# Editing a minibinder against oligoribonuclease

Target, oligoribonuclease: MPVAKHPIVWMDLEMSGLDPEVERILEIAVIVTDSDLEIIAEGPELVVHQPDELLAAMDGWNTDHHGASGLTERVRASTISEADAEEQVLAFVREHCEARTAPLAGNSIWQDRRFLGRYMPRLEGYLHYRIVDVSTVKELAYRWRPEVMEHVPRKRELHRALEDIKESIEELRYYRSALFGRP

Starting binder: IDLERLSRIGQSIYYYLLKKSEKPVRDDFIYELADLVDSGGTFEEVIAFLKENGQDDPQIHESFRIYYSR

Predicted starting complex, target first:
């Protein structure tokens, strides 16, 4: 079988800041799972080049964190544009998903989608319009089943985007068992 | 939340916590945390405030240490 009938496209973006009108994508990673949250394929993890002017304009929080993780230097060194990264991720997604069938998934993924809509519109338009936002499930769990939140898998160290995706998948697997009664 | 009430730094902290915190990020908590940072609160004051509000995750504390190590 080429792909699952109901694939889910997981992404994590690192950005220079919060506002997609002025901030840019620094890193993007993608994983495809099936409906049972089993990884079908791990896609590229790409560091996107941005000019020194943009990097110098980041606020202190982002400057310090992307500096400490080494991402800022990898962004400077990268030869991959936003358009190049879009094409590579889109090619990967097309290998595993039919157009407009797979929802976008992650934690607070609505924010990542705002950046995709502005800077990677072909990739954004290839995905189904719905999202699977793990942070929404977390929000409801805190309100309705707070005891479940004591055993949520721990987030670990500062990570590259690909590892953050795997943590989001693990988090949703936990909620599937603890909140929806499906191991 | 009213993002216009937050400084650029406050907005970045807010987004970071939305993605990383295991506990809900309440509006009043964010406004007070951002105000503390913007008004020159020390690292020790920020950590004390985080702990008082149930933010005990060492990775979150380390992110503030990175910011305060400038």
């Amino acid at each position: 079988m080429p792909v699952a009938k109901h694939p889910i496209v997981w992404m994590d973006l690192e950005m220079s800041g919060l506002d997609p009108e002025v901030e840019r994508i620094l890193e993007i990673a993608v994983i495809v799972t099936d409906s049972d949250l089993e990884i079908i394929a791990e896609g590229p993890e790409l560091v996107v080049h941005q000019p020194d002017e943009l990097l110098a304009a980041m606020d202190g929080w982002n400057t310090d964190h992307h500096g400490a993780s080494g991402l800022t230097e990898r962004v400077r060194a990268s030869t991959i544009s936003e358009a190049d990264a879009e094409e590579q991720v889109l090619a990967f997604v097309r290998e595993h998903c039919e157009a407009r069938t797979a929802p976008l998934a992650g934690n607070s993924i609505w924010q990542d989608r705002r950046f995709l809509g502005r800077y990677m519109p072909r990739l954004e338009g290839y995905l189904h319009y719905r999202i699977v936002d793990v942070s929404t499930v977390k929000e409801l769990a805190y309100r309705w089943r707070p005891e479940v939140m004591e055993h949520v898998p721990r987030k670990r160290e500062l990570h590259r985007a690909l590892e953050d995706i795997k943590e989001s998948i693990e988090e949703l697997r936990y909620y599937r068992s603890a909140l929806f009664g499906r191991p | 939340i009213d993002l216009e009430r937050l400084s650029r730094i406050g907005q970045s902290i807010y987004y970071y916590l939305l993605k990383k915190s295991e506990k809900p990020v309440r509006d009043d908590f964010i406004y007070e945390l951002a105000d503390l940072v913007d008004s020159g609160g020390t690292f020790e004051e920020v950590i004390a405030f985080l702990k008082e509000n149930g933010q005990d995750d060492p990775q979150i504390h380390e992110s503030f240490r990175i910011y305060y190590s400038r």

All structures and outcomes here were predicted computationally, and none has been tested experimentally.

## Design 1: Ser12→Gly/Tyr67→Phe

The binder's Ser12, in helix 1, hydrogen-bonded to target Asp59 and Asn62 and lay against Trp61. Tyr67, in helix 4, rested on target Gly60 and Trp61.

The design came out behind in the prediction. Gly12 made almost no contact, and Phe67 kept only Trp61. Losing the serine's hydrogen bonds probably hurt, though the edits were not tested separately.

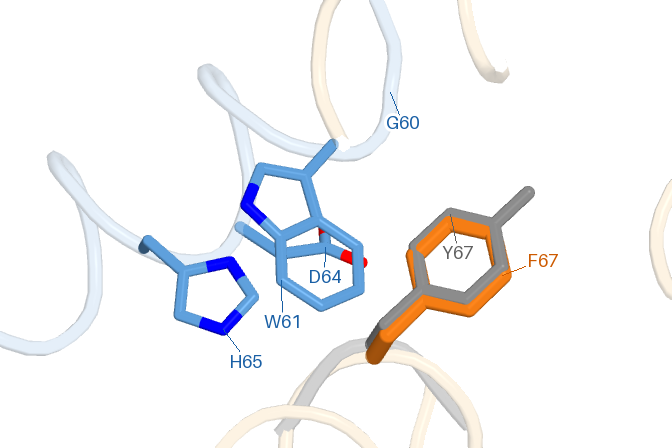
Tyr67→Phe near target Gly60 and Trp61, with the old side chain gray, the new one orange and target residues blue. Only one of the repeated predictions is pictured each time, with dashes for its possible hydrogen bonds; a bond that most other predictions lack is treated as absent in the text.

## Design 2: Ser12→Pro/Ser63→Thr

Ser12 was edited again, along with Ser63 in helix 4, which touched target Trp61 and His65 and hydrogen-bonded to His65 through its backbone.

Predicted affinity was far lower, and the binder could not be placed reliably. Proline lacks serine's hydroxyl and tends to break helices, making it a plausible cause.

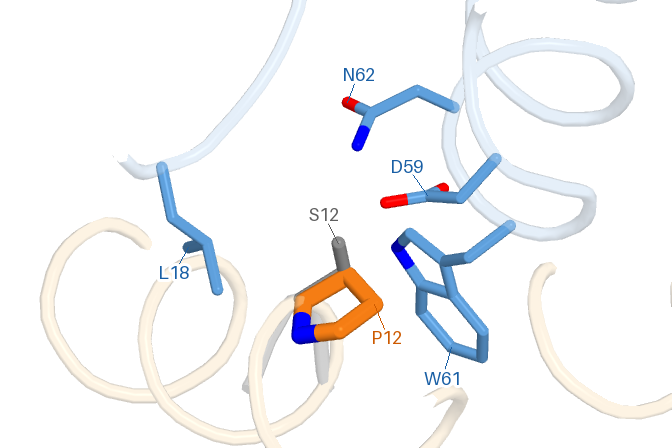
Ser12→Pro near target Asp59, Trp61 and Asn62.

## Design 3: Ile13→Gln/Tyr15→Phe/Ser63→Gly

Ile13 and Ser63 both touched target Trp61, while Tyr15, in helix 1, met target Met15, Leu18 and Gln111.

Computed binding went down sharply, leaving the binding mode uncertain. Polar glutamine may have been a poor partner for the tryptophan ring, but no edit was isolated.

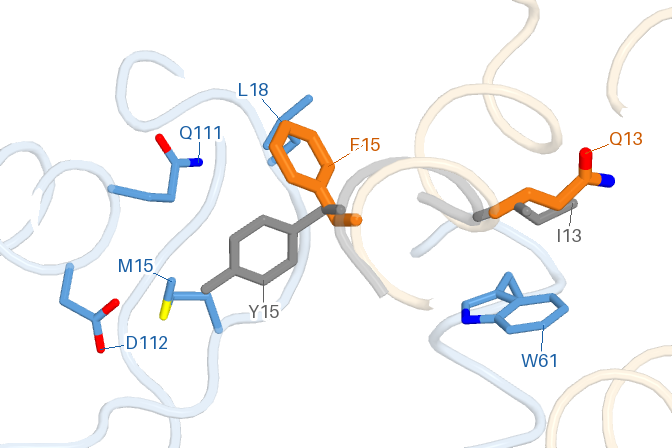
Tyr15→Phe and Ile13→Gln, overlaid on the baseline's pose, near target Met15, Leu18, Trp61 and Gln111.

## Design 4: Glu22→Lys/Phe64→Glu

Glu22, in a loop, only grazed target Lys138, Met149 and Pro153 through Lys155. Phe64, in helix 4, lay against target Trp61.

This was expected to be a much weaker binder, and no dependable pose emerged. Glutamate likely spoiled an aromatic contact, and lysine may have been repelled by nearby positive side chains.

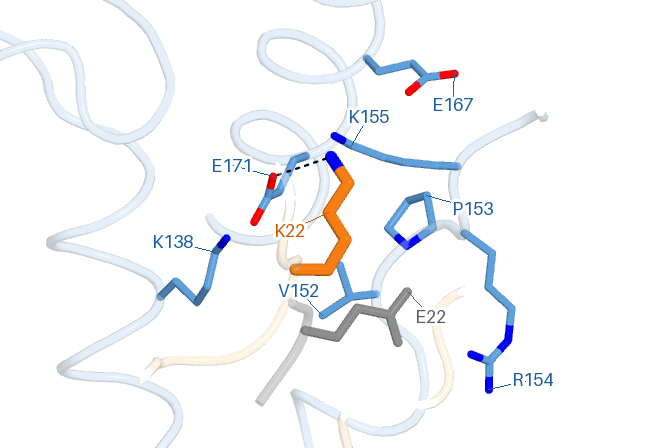
Glu22→Lys near target Lys138, Arg154 and Lys155.

## Design 5: Tyr15→Trp/Glu22→Asp/Ile66→Leu

Tyr15 and the loosely engaged Glu22 changed together with Ile66, which contacted target Asp64, His65 and Ala68 from helix 4.

Predicted affinity was about unchanged. Trp15 kept only target Leu18, Asp22 stayed peripheral, and Leu66 preserved isoleucine's contacts. Binder Lys20 lost its salt bridge to target Asp164. Keeping each side chain's character probably made these edits tolerable.

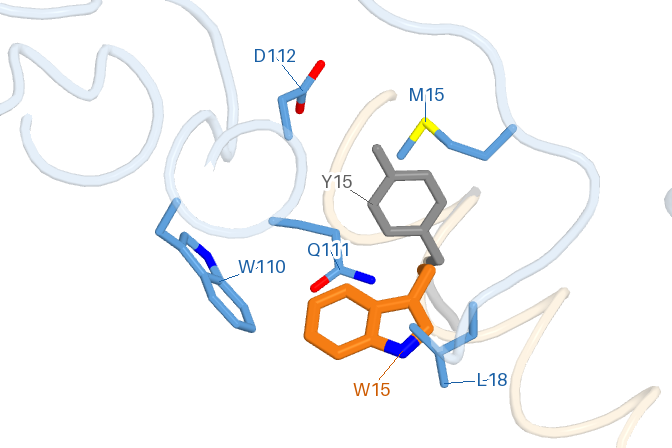
Tyr15→Trp near target Met15, Leu18 and Gln111.

## Design 6: Tyr15→Arg/Ile66→Ala

These edits replaced the ring beside target Met15 and Leu18 and the branched side chain beside target His65.

The design fell behind the baseline in the prediction, with no trustworthy placement. Compared with design 5, this suggested that at least one of these positions needed hydrophobic bulk.

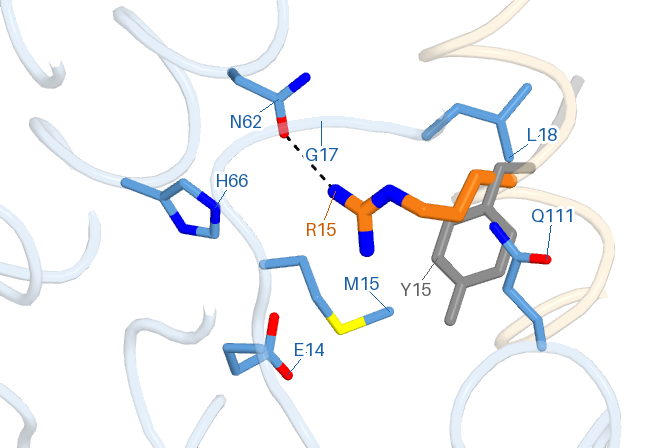
Tyr15→Arg near target Met15, Leu18 and Gln111.

## Design 7: Gln59→Ser

Gln59, in helix 4, brushed target Lys155, Arg156 and Glu157.

Computed binding held level, so the baseline stayed. Ser59 was also only loosely in contact, and the glutamine had apparently contributed little.

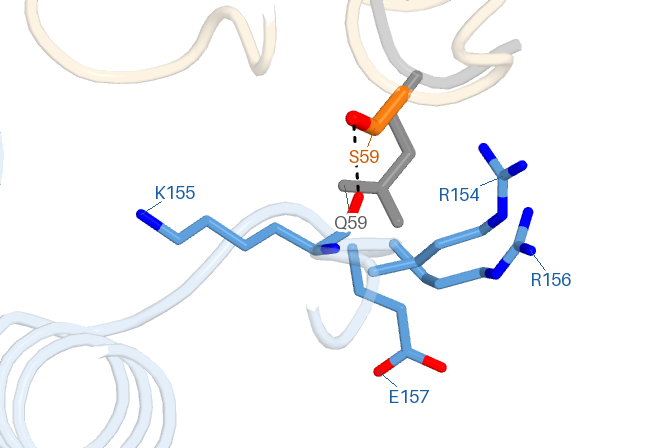
Gln59→Ser near target Lys155, Arg156 and Glu157.

## Design 8: Glu22→His

This time Glu22, with its faint contacts around target Pro153, changed alone.

Predicted affinity was higher, and the design became the baseline. His22 settled against target Val152 and binder Pro24 gained target Lys138, although binder Leu3 left target Leu18. The ring probably seated the loop better than glutamate had.

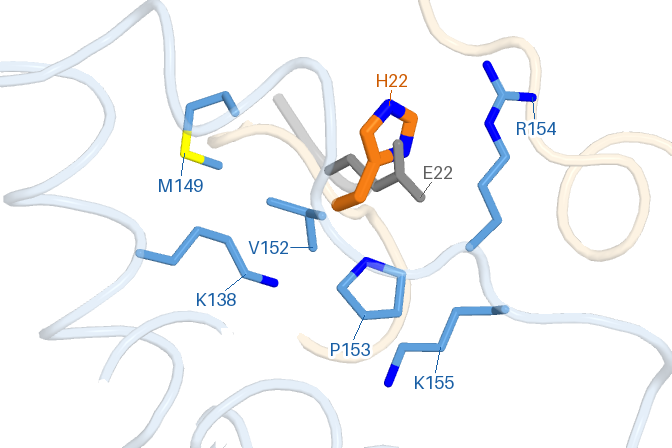
Glu22→His near target Lys138, Val152 and Arg154.

## Design 9: Gln11→Phe/Lys19→His/Gln59→Ser

In helix 1, Gln11 touched target Leu18, and Lys19 formed salt bridges with target Asp12 and Asp112. Gln59 now lay against target Lys155 and Leu158.

Computed binding dropped steeply, and the pose was unreliable. Shorter, mostly neutral histidine would struggle to replace lysine between the aspartates, though Phe11 may also have contributed.

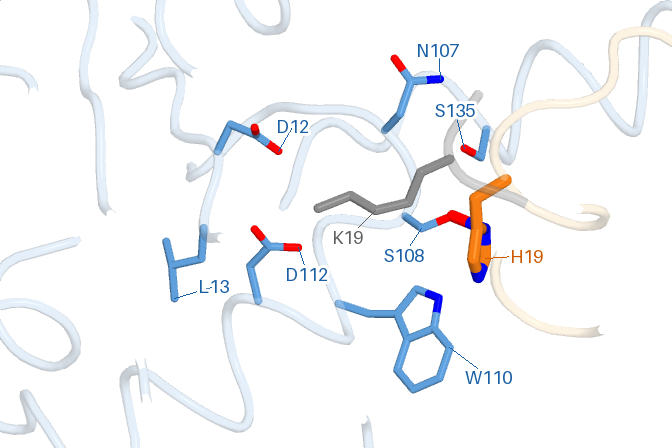
Lys19→His near target Asp12 and Asp112.

## Design 10: Gln59→Ser/Ser63→Gly

Gln59, against target Lys155 and Leu158, was shortened along with Ser63, beside target Trp61 and His65.

The pair came out ahead in the prediction and was carried forward. Ser59 kept Lys155, and Gly63 kept the backbone hydrogen bond to His65. Binder Tyr16, Pro58 and Glu62 gained target His65, Arg154 and Glu157, respectively. Smaller side chains perhaps let helix 4 sit closer. Ser59 alone had been neutral on an earlier baseline, hinting at a role for Gly63 or the combination.

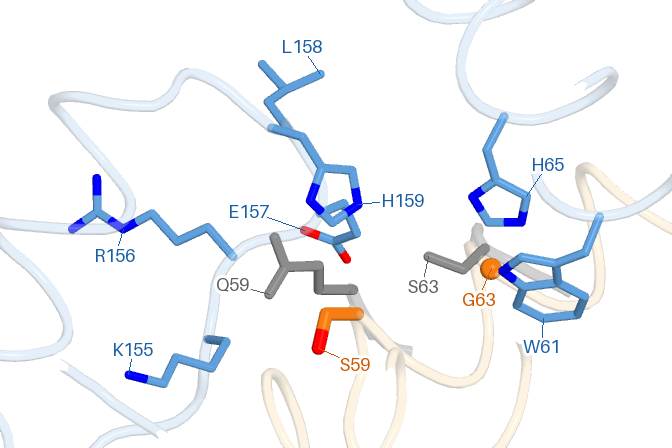
Gln59→Ser and Ser63→Gly near target Trp61, His65 and Lys155.

## Design 11: Phe64→Leu

Phe64, which leaned on target Trp61, became a smaller, nonaromatic residue.

Predicted affinity was much lower. Leu64 still reached Trp61, but binder Lys19 lost its salt bridge to target Asp112, and His22 and Pro58 lost interactions with target Arg154. These distant changes suggested that the phenyl ring helped position the whole binder, which would also fit design 4.

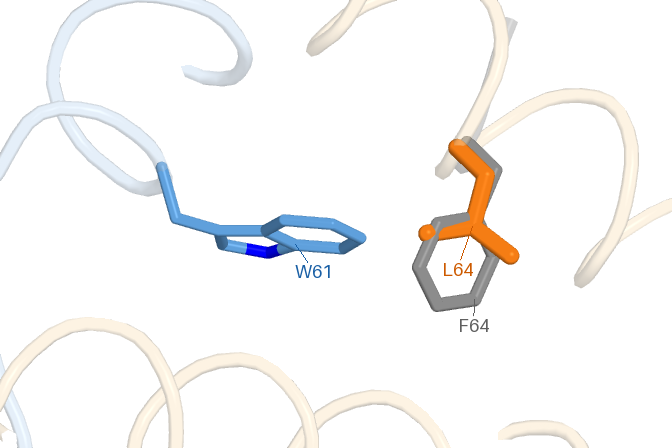
Phe64→Leu beside target Trp61.

## Design 12: Lys20→Arg

Lys20, in helix 1, touched target Lys155 and formed a salt bridge with Asp164.

The design was expected to bind about as well as the baseline and was not kept. Arg20 retained Lys155 without the salt bridge, which therefore seemed dispensable, as in design 5.

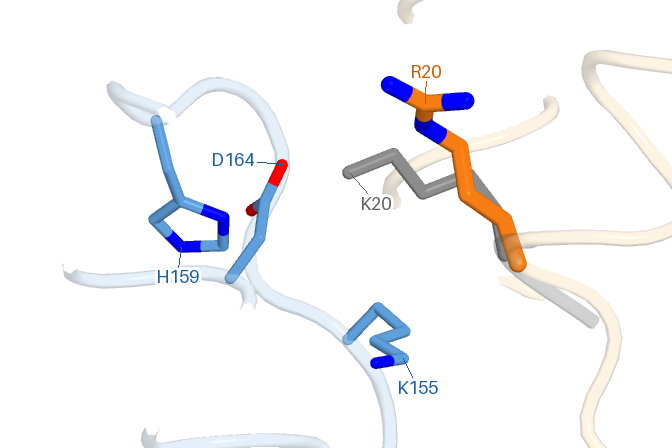
Lys20→Arg near target Lys155 and Asp164.

## Design 13: Tyr16→His/His22→Phe

Tyr16, in helix 1, contacted target Trp61 and His65. His22 lay against target Val152 and, in this baseline, hydrogen-bonded to Arg154.

The result was far behind in the prediction. His16 kept only Trp61, while Phe22 met target Met149 and Val152. Binder Lys20, Pro24 and Pro58 also lost contacts. Phenylalanine's inability to hydrogen-bond to Arg154 was a likely factor.

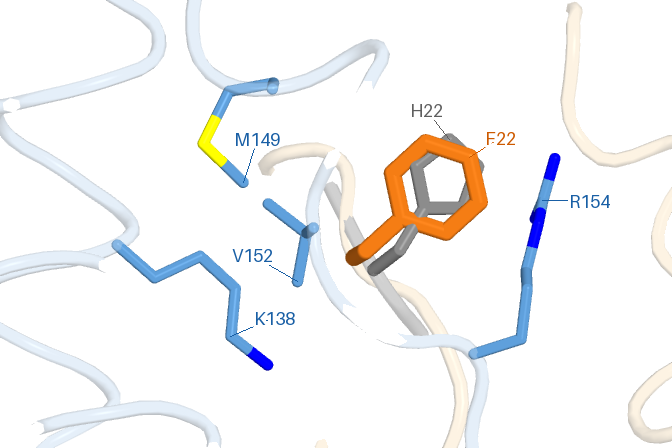
His22→Phe near target Met149, Val152 and Arg154.

## Design 14: Pro24→Lys

The loop residue Pro24 nestled against target Lys138, Glu139 and Tyr142.

A much weaker binder was predicted. Lys24 kept Tyr142 and added a backbone hydrogen bond to it, but brought its charge near target Arg143. Binder His22 exchanged target Arg154 for other partners. Repulsion and the loss of proline's rigidity probably rearranged the loop.

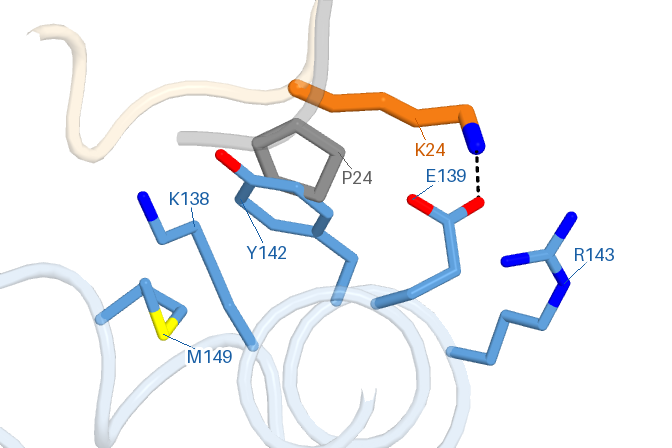
Pro24→Lys near target Lys138, Glu139, Tyr142 and Arg143.

## Design 15: Ile9→Asp/Tyr14→Trp/Tyr16→His

All three positions lay in helix 1. Ile9 touched target Asp59, Gly60 and Trp61, Tyr14 had no lasting target contact, and Tyr16 met target Trp61 and His65.

Computed binding went up, making this the baseline. Asp9 hydrogen-bonded to the backbone of Gly60, despite the like charge of Asp59 nearby. Trp14 reached target Leu18, and His16 kept Trp61. Binder Leu18 gained target Ser108, and binder Asp56 formed a salt bridge with target Arg154. The new contacts plausibly outweighed the repulsion, but no single edit could be credited. His16's presence here pointed to Phe22 as the problem in design 13.

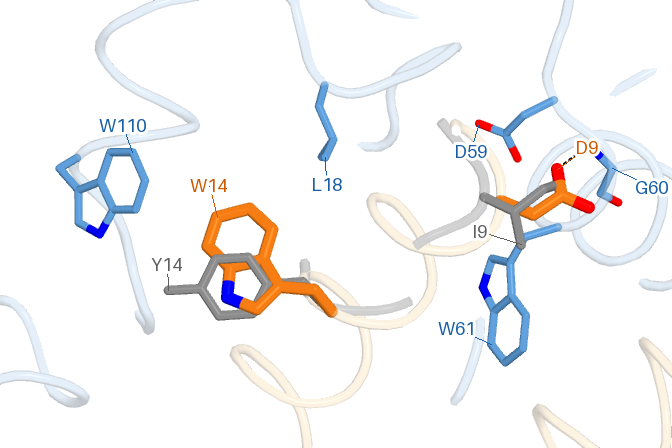
Ile9→Asp and Tyr14→Trp near target Leu18, Asp59 and Gly60.

## Design 16: His16→Tyr/Glu62→Asp

His16 rested on target Trp61, and Glu62, in helix 4, on target Leu158.

Predicted affinity hardly moved, and the baseline stood. Tyr16 kept Trp61 and added a hydrogen bond to target Glu157, while Asp62 made little contact. The interactions with target Ser108 and Arg154 added in design 15 disappeared, so gains and losses may have cancelled.

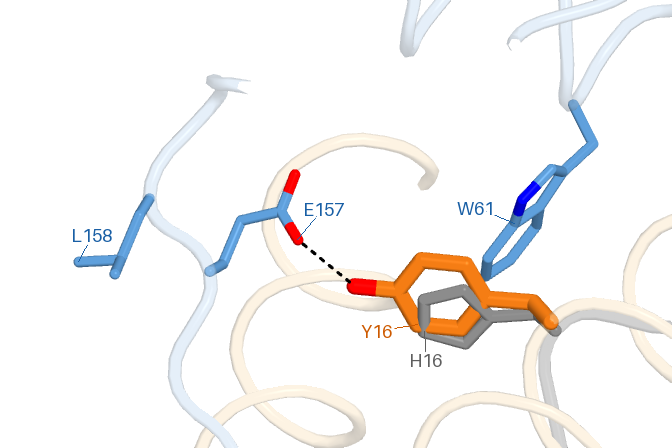
His16→Tyr near target Trp61 and Glu157.

## The final design

Design 15 was the best overall, carrying Ile9→Asp/Tyr14→Trp/Tyr16→His/Glu22→His/Gln59→Ser/Ser63→Gly. It had a confidently modelled interface and was expected to be a much stronger binder than the starting design.

Final binder: IDLERLSRDGQSIWYHLLKKSHKPVRDDFIYELADLVDSGGTFEEVIAFLKENGQDDPSIHEGFRIYYSR

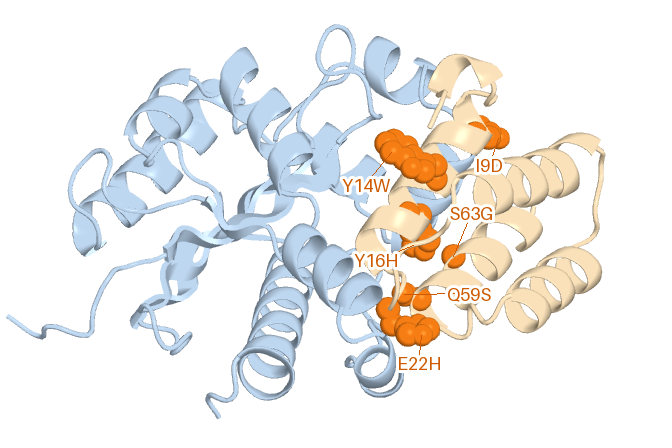
The final complex, with the target pale blue, the binder pale orange and side chains that differ from the start as orange spheres.

## What this target wants

The predictions favored surrounding target Trp61 with hydrophobic and aromatic side chains: binder Ile13, Tyr67, histidine or tyrosine at 16, and especially Phe64, where even leucine fell far short. They also favored large rings at binder positions 14 and 15 near target Leu18, isoleucine or leucine at 66, and the small Ser59/Gly63 pair in helix 4.

In the binder's loop, the preferred residues were His22, able both to meet target Val152 and to hydrogen-bond to Arg154, and Pro24 against target Tyr142. Ser12 and Lys19 appeared worth keeping for their polar bonds to target Asp59/Asn62 and Asp12, respectively, although both changed only alongside other edits.

The predictions argued most clearly against leucine at binder position 64 and lysine at 24. Less directly, they disfavored glycine or proline at 12, a charge at 64, and lysine or phenylalanine at 22.